# Reading a Helical Minibinder Against a RidA Family Protein from Enterococcus

On one strand of this target, an arginine sits between a tyrosine and an isoleucine: a positive charge flanked by an aromatic ring and a greasy side chain. Any binder that settles here has to deal with all three. Nearby lie a short stretch of helix carrying a glutamate and a leucine, and a loop near the end of the chain with two neighboring lysines.

The target is a RidA family protein from Enterococcus, and the binder is an 88-residue helical minibinder.

Target sequence: MKPFSSYRILGDSVHVSGQLPMNSKGEVDNTLSVYEQVIAELRQIEAVATELSVGKNQIIKTNVFITDLEKLSEVNKAYLDFFPEIRPARSAFGVTSLVGNVAVEIDAIIDLKKVKEES

Starting binder sequence: SNNFDLLERIADSDDIRAVVKLLFKIARDAQDYGEEGERYVRKARALLAEALQSDDEAEKRRLLNEAIKLAQEFRRKLEAAGISPASQ

Structure prediction before any mutation:
């Protein structure tokens, strides 16, 4: 039994637990660059969205926890590559350390509500 | 065929994740059907959220069966109104 949920749903909002960068075996991989860690984690968050039958454009908010703020440019590049059109709101925080000695952890809010196409 | 037909085929499946994903897809699409759709969406998402939070497999299955029944009722309302459910 895990001491927390992978995600919880409140109304139309999905609150996704912090992601660590996983390899194809489901193991934490702290050897990845910051860019690669962010991409892996965003793909994991997108998988949650897909499981709930929505897409990456419904990821409306992320928090980024990073051990080295000097590498924020790699986070920014990963976000521009992963979100070419619509990007989530974002906060970025410098922290002392992260589980698994990873460089980056990312949590998210996914909106299940279908938005009207007004513009 | 449409997502309601698929739901009927997999309703009794042990693959709970597939059933959950399909029910969320039906709810997503139901948002386009006015007040009736919105009422269905609220009820369906509440059942699904409760099912996903349950650690009890029997309770989870009961809640999913209730969500399936609700989807079938919604389908009948659409059909009575002359609306063809969306494909895929």
């Amino acid at each position: 039994m895990k001491p927390f949920s992978s995600y919880r749903i409140l109304g139309d909002s999905v609150h996704v637990s912090g992601q660590l960068p996983m390899n194809s075996k489901g193991e934490v991989d702290n050897t990845l660059s910051v860019y690669e860690q962010v991409i892996a984690e965003l793909r994991q968050i997108e998988a949650v969205a897909t499981e709930l039958s929505v897409g990456k454009n419904q990821i409306i908010k992320t928090n980024v926890f990073i051990t080295d703020l000097e590498k924020l440019s790699e986070v920014n590049k990963a976000y521009l590559d992963f979100f070419p059109e619509i990007r989530p709101a974002r906060s970025a925080f410098g922290v002392t350390s992260l589980v698994g000695n990873v460089a980056v952890e990312i949590d998210a809010i996914i909106d299940l509500k279908k938005v009207k196409e007004e513009s | 065929s449409n997502n309601f037909d698929l739901l009927e085929r997999i309703a009794d499946s042990d693959d709970i994740r597939a059933v959950v994903k399909l029910l969320f897809k039906i709810a997503r699409d139901a948002q386009d059907y006015g007040e009736e759709g919105e009422r269905y969406v609220r009820k369906a998402r509440a059942l699904l959220a409760e099912a996903l939070q349950s650690d009890d497999e029997a309770e989870k299955r009961r809640l999913l069966n209730e969500a399936i029944k609700l989807a079938q009722e919604f389908r009948r309302k659409l059909e009575a109104a002359g609306i063809s459910p969306a494909s895929q």

The strand residues are Y7, R8 and I9 of the target, the helix residues are E51 and L52, and the lysines are K113 and K114. The structures and the outcomes below were all computed; nothing was measured at the bench. Each trial was compared with the parent, meaning the best design so far. The first parent was the starting binder, for which the modelling gave no trustworthy placement on the target.

## Trial 1: K25E

The change was K25E, in the binder's second helix, and its predicted effect on the binder's hold on the target was a looser one. The starting binder remained the parent.

The substitution replaced a positive side chain with a negative one. Neither the parent nor the variant had a reliable modelled position, so no contact could be assigned to residue 25 before or after. The charge reversal is a fact of the chemistry, but how it led to the poorer prediction stayed open.

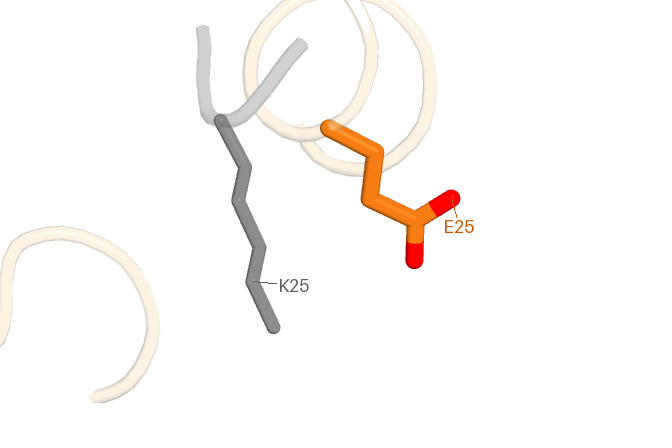
Close-up of K25E, with the old side chain in gray and the new one in orange; no residue of the target, which would be blue, is close enough to be drawn. These views use one predicted model apiece and draw its polar contacts as dashes; a bond that most other predictions lack is treated as absent in the text.

## Trial 2: K25D

K25D yielded a binder predicted to grip the target less firmly than the parent did. It was not carried forward.

Aspartate is also negative, but shorter than glutamate. Once more, neither version was placed with confidence, so there were no contacts to compare. Two acids had now been tried in place of the binder's K25, and both were predicted to be worse, which hints that a negative charge is unwelcome there.

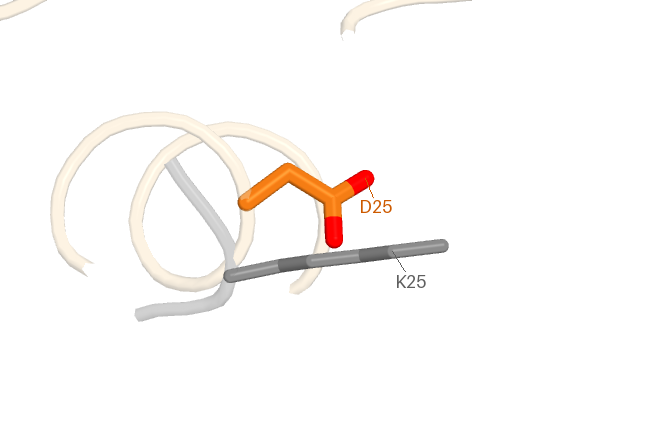
Close-up of K25D, with no target residue close enough to be drawn.

## Trial 3: A49I

Against the target, the A49I variant was predicted to perform worse than the parent, which was kept.

Residue 49 lies in the binder's third helix. Isoleucine is larger and greasier than alanine, and carries no charge. Added greasy surface can help an interface when it meets a matching patch, but here neither model was firm enough to show what residue 49 faced, so the contacts do not explain the result.

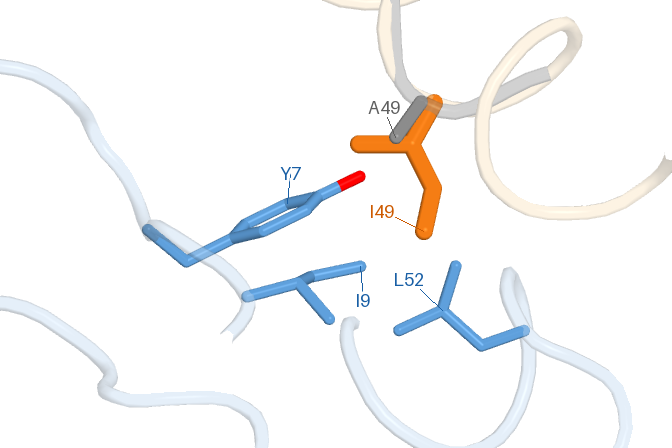
Close-up of A49I, with Y7, I9 and L52 of the target drawn.

## Trial 4: K25P and D32E

Binding by the binder carrying both K25P and D32E was predicted to deteriorate, and neither substitution was kept.

Both positions are in helix 2. Proline is generally a poor fit inside a helix, whereas D32E keeps the negative charge and lengthens the side chain. The proline may have disturbed the helix, but the two changes came together and the result cannot be divided between them. No dependable contacts were available for either.

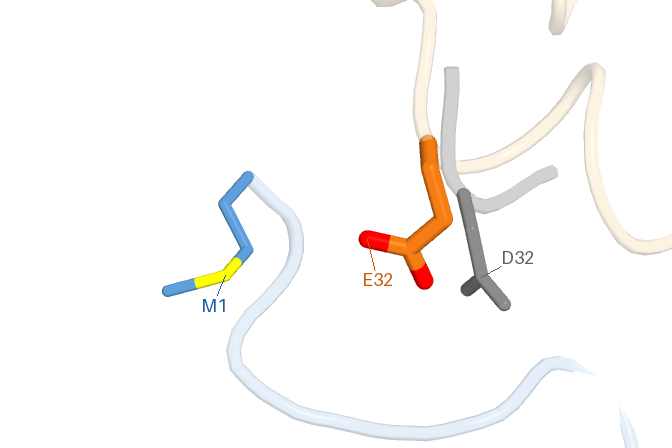
Close-up of D32E, with M1 of the target drawn.

## Trial 5: R17K and K21Y

With R17K and K21Y together, the predicted interface was likely worse than the parent's. The parent was unchanged.

R17K preserved a positive charge in helix 2, while K21Y, further along the same helix, exchanged a positive charge for an aromatic ring. Without a settled pose on either side of the comparison, the target partners of these residues were unknown. Nor could the trial say which of the two did the harm.

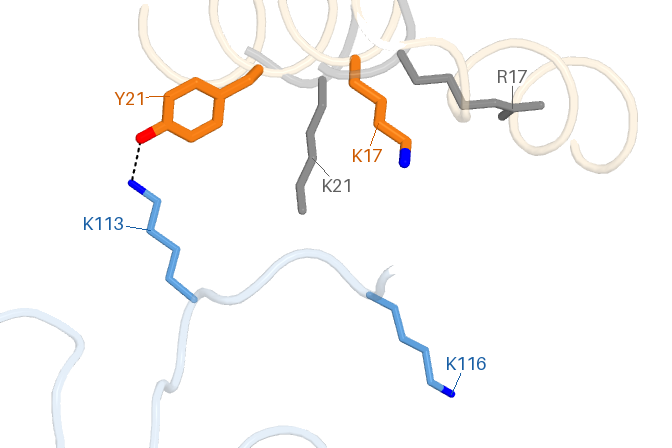
Close-up of K21Y and R17K, with K113 and K116 of the target drawn.

## Trial 6: Q31E and R45Y

Taken as a pair, Q31E and R45Y appeared to disfavor binding in the prediction. Both were dropped.

Q31E gave helix 2 a new negative charge; R45Y removed a positive one from helix 3 and put an aromatic ring in its place. The pair therefore made the binder more negative overall. Whether that mattered could not be read from the models, which again lacked a reliable docked arrangement.

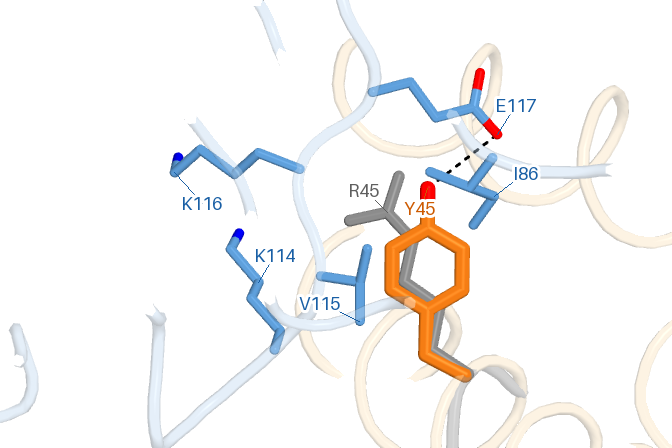
Close-up of R45Y, with I86, K114, V115, K116 and E117 of the target drawn.

## Trial 7: K21G

The change was K21G, and the binder's predicted hold on the target became looser. The parent stood.

This was a single substitution, so the result belongs to it alone. Glycine has no side chain to offer the target and tends to loosen a helix, and either loss could have contributed. The models gave no trusted contacts with which to choose between them.

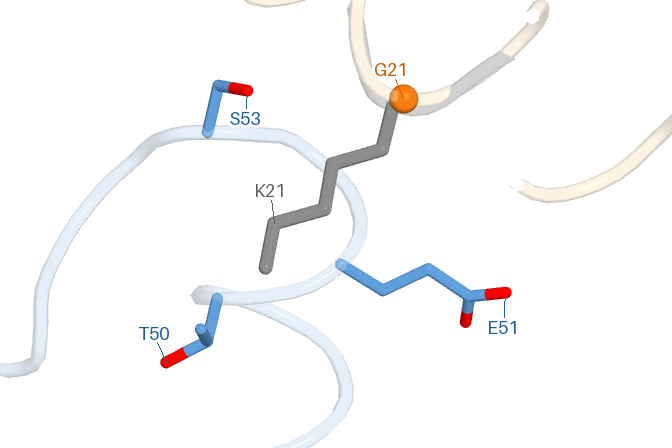
Close-up of K21G, with T50, E51 and S53 of the target drawn.

## Trial 8: R17M and D29Q

R17M and D29Q together yielded a binder that, by prediction, gripped the target less firmly than the parent. Neither was retained.

Each substitution removed a charge from helix 2: a positive one at R17 and a negative one at D29. Methionine and glutamine can still make contacts, but not salt bridges. Losing charge is a plausible reason for the decline, though no partner on the target could be identified and the two effects could not be separated.

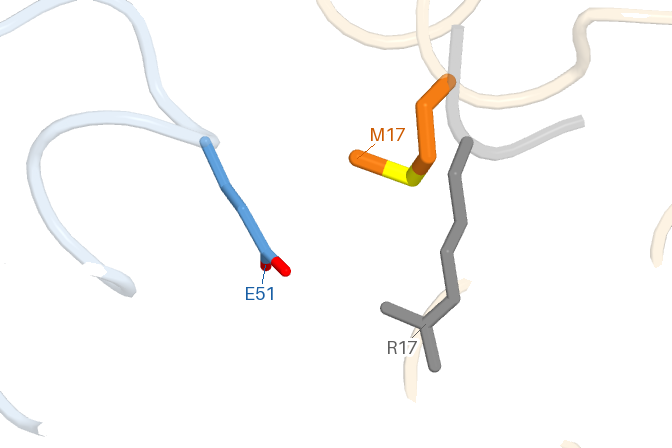
Close-up of R17M, with E51 of the target drawn.

## Trial 9: A49D

Against the target, the A49D variant was predicted to perform far better than the parent. It became the new parent.

The binder now had a confident modelled position. From helix 3, D49 lay against R8 and I9 of the target, formed a salt bridge with R8, and used its side chain to hydrogen-bond to the backbone of I9. The likely reason is charge: aspartate can pair with the positive R8, which neither alanine nor the isoleucine of A49I can do.

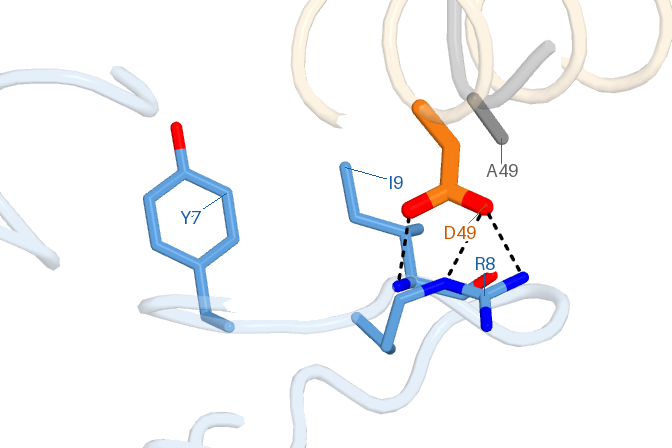
Close-up of A49D, with Y7, R8 and I9 of the target drawn.

## Trial 10: R17Q and D55R

Binding after R17Q and D55R was predicted to deteriorate by a large margin. The parent carrying D49 was kept.

In that parent, the binder's R17 formed a salt bridge with E51 of the target, and D55, in a loop, made only marginal contact with M1. In the variant, the confident placement was gone. Glutamine is neutral and cannot replace the salt bridge, which may account for much of the loss, but D55R changed at the same time and its share is unknown.

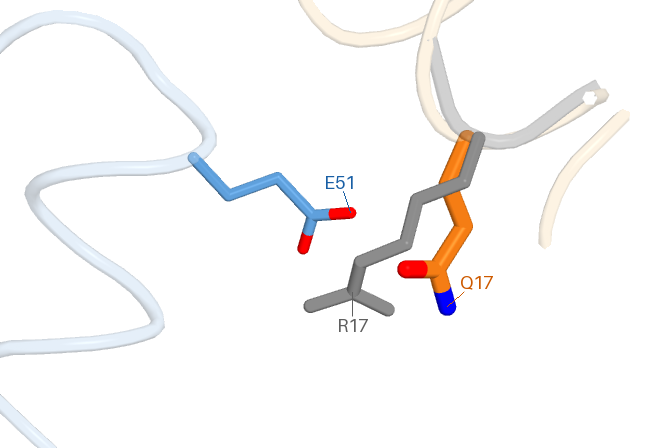
Close-up of R17Q laid onto the earlier design's pose, with E51 of the target drawn.

## Trial 11: V20I

With V20I, the predicted interface was likely equal to the parent's. The substitution was not carried forward.

V20 is in helix 2 and had no lasting contact with the target; I20 had none either. Isoleucine is only slightly larger than valine and just as greasy. A small change at a position that does not engage the target would be expected to matter little.

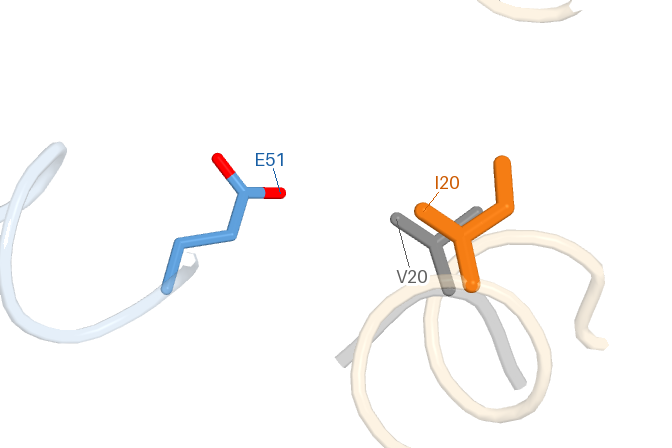
Close-up of V20I, with E51 of the target drawn.

## Trial 12: D32E

Taken on its own, D32E appeared in the prediction to disfavor binding strongly. D32 stayed in the parent.

The binder's D32 had rested against K114 of the target and formed a salt bridge with it. Glutamate carries the same charge, yet the variant lost its dependable pose. Since charge was preserved, the extra length of glutamate is the likelier culprit, perhaps because it fits less well beside K114.

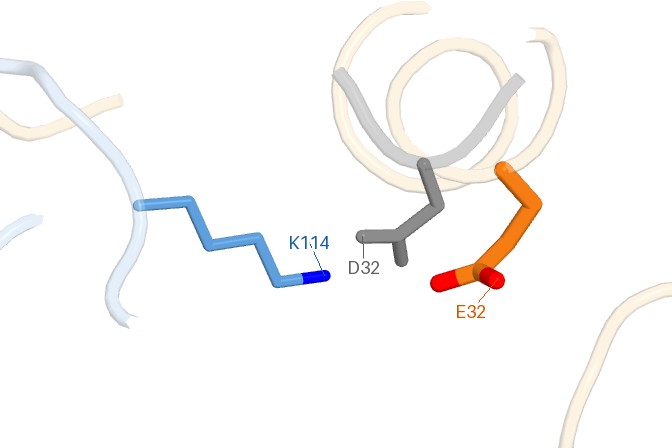
Close-up of D32E laid onto the earlier design's pose, with K114 of the target drawn.

## Trial 13: R17L

The change was R17L, and its predicted effect on the binder's hold was far looser. The parent was again left as it was.

As a lone substitution, this tested R17 directly. The arginine's salt bridge with the target's E51 disappeared along with the confident placement. Leucine is greasy and uncharged, so the loss of a positive partner for E51 is the probable reason.

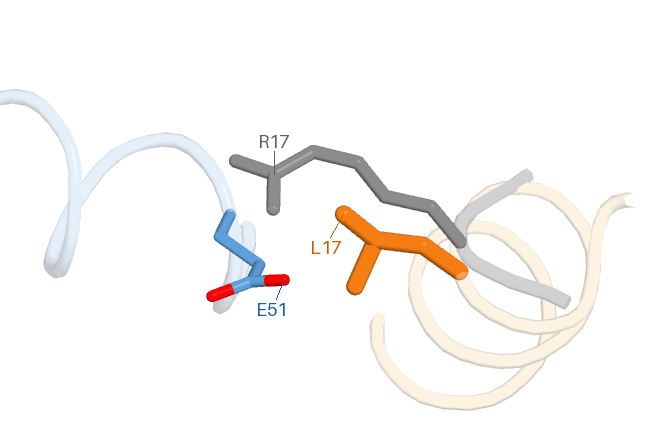
Close-up of R17L laid onto the earlier design's pose, with E51 of the target drawn.

## Trial 14: K21R and R28M

K21R and R28M together yielded a binder predicted to grip the target more firmly than the parent. Both were carried forward.

R21 kept the contact with E51 that K21 had made, and the same positive charge. At position 28, the arginine had touched S53 and hydrogen-bonded through its side chain to that residue's backbone. M28 gave up the bond but reached S53, V54, L112 and K114. Greasy methionine probably suits V54 and L112, though the gain cannot be assigned to either substitution alone.

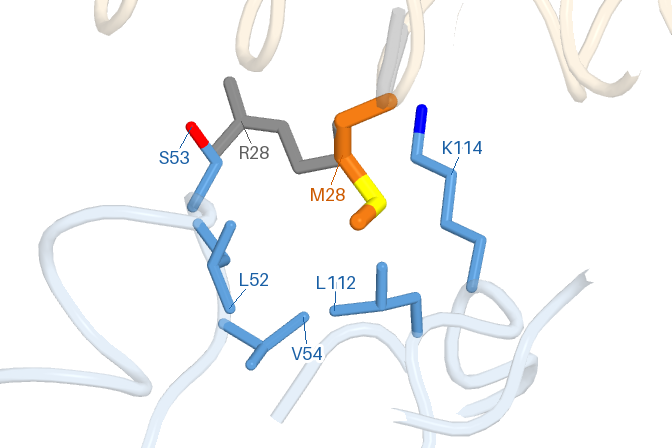
Close-up of R28M, with L52, S53, V54, L112 and K114 of the target drawn.

## Trial 15: L52W

Against the target, the L52W variant was predicted to perform far worse than the parent, so L52 was retained.

This is the binder's own L52, in helix 3, not the target residue of the same name and number. It had rested against Y7 of the target. Tryptophan is also greasy but much bulkier, and the variant had no reliable placement. The added size may have been too much for the space beside Y7.

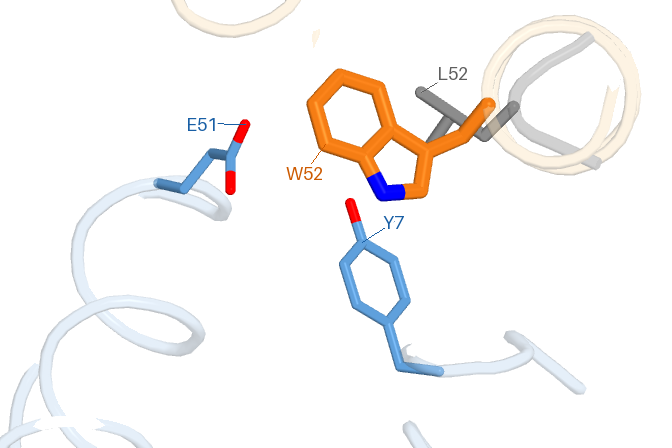
Close-up of L52W, with Y7 and E51 of the target drawn.

## Trial 16: M28Y

Binding after M28Y was predicted to improve, and the tyrosine was carried forward.

Y28 kept the contacts with S53, V54 and K114 of the target but no longer touched L112. The gain therefore did not come from a wider reach. A plausible reason is the aromatic ring, which can sit well against both a greasy side chain and a positively charged lysine.

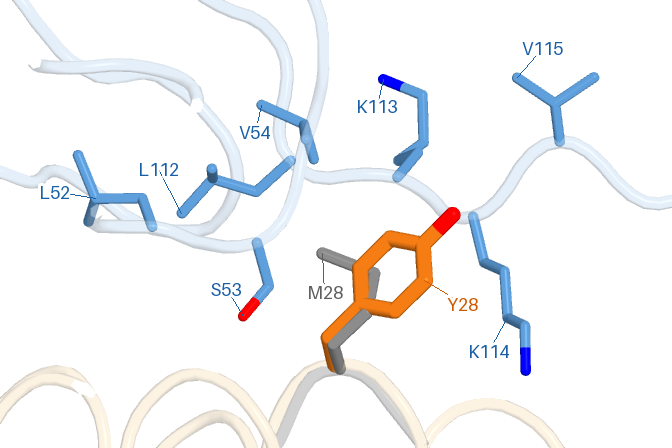
Close-up of M28Y, with L52, S53, V54, L112, K113, K114 and V115 of the target drawn.

## The final design

The last variant was the best overall. It differs from the starting binder by K21R, R28Y and A49D, is predicted to bind far better, and has a confident modelled interface.

Final binder sequence: SNNFDLLERIADSDDIRAVVRLLFKIAYDAQDYGEEGERYVRKARALLDEALQSDDEAEKRRLLNEAIKLAQEFRRKLEAAGISPASQ

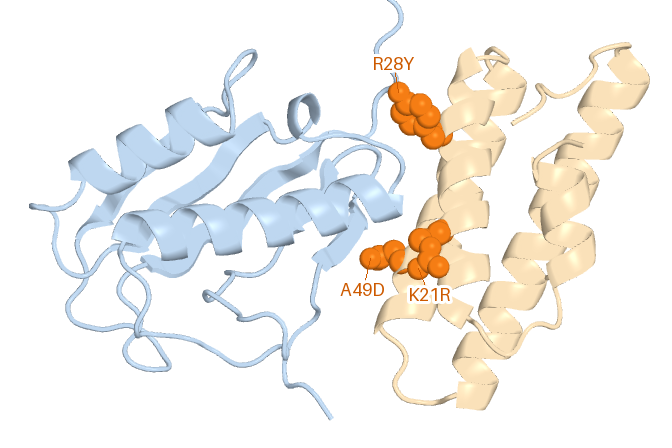
The whole final complex, with the target in pale blue, the binder in pale orange and the side chains that differ from the start as orange spheres.

## What this target wants from a binder

The predictions favor a binder whose charges answer those of the target. Opposite R8, they favor a short acid: D49 was the clearest gain, while isoleucine there was worse. Opposite E51, they favor arginine at 17; leucine alone was far worse, and the other replacements also fell short, though always in company. At 21, a positive side chain facing E51 looks sensible: glycine alone was worse, and arginine was accepted only as part of a pair.

Beside K114, D32 should stay aspartate, since even glutamate was predicted to be far worse. D29 also forms a salt bridge with K114 in the final model, but its only replacement was tested alongside another. The same caution covers Q31, which bonds to the backbone of L112 and K114, and R45, which pairs with D12.

Near S53, V54 and K114, the predictions favor an uncharged side chain with some bulk at 28, with tyrosine ahead of methionine. Against Y7, they favor leucine at 52 over tryptophan. K25, whose backbone bonds to S53, is best left as lysine, because both acids were predicted to be worse there.

What to avoid, then, is removing a charge that has a partner, or assuming that a longer or larger side chain will fit where a smaller one already does.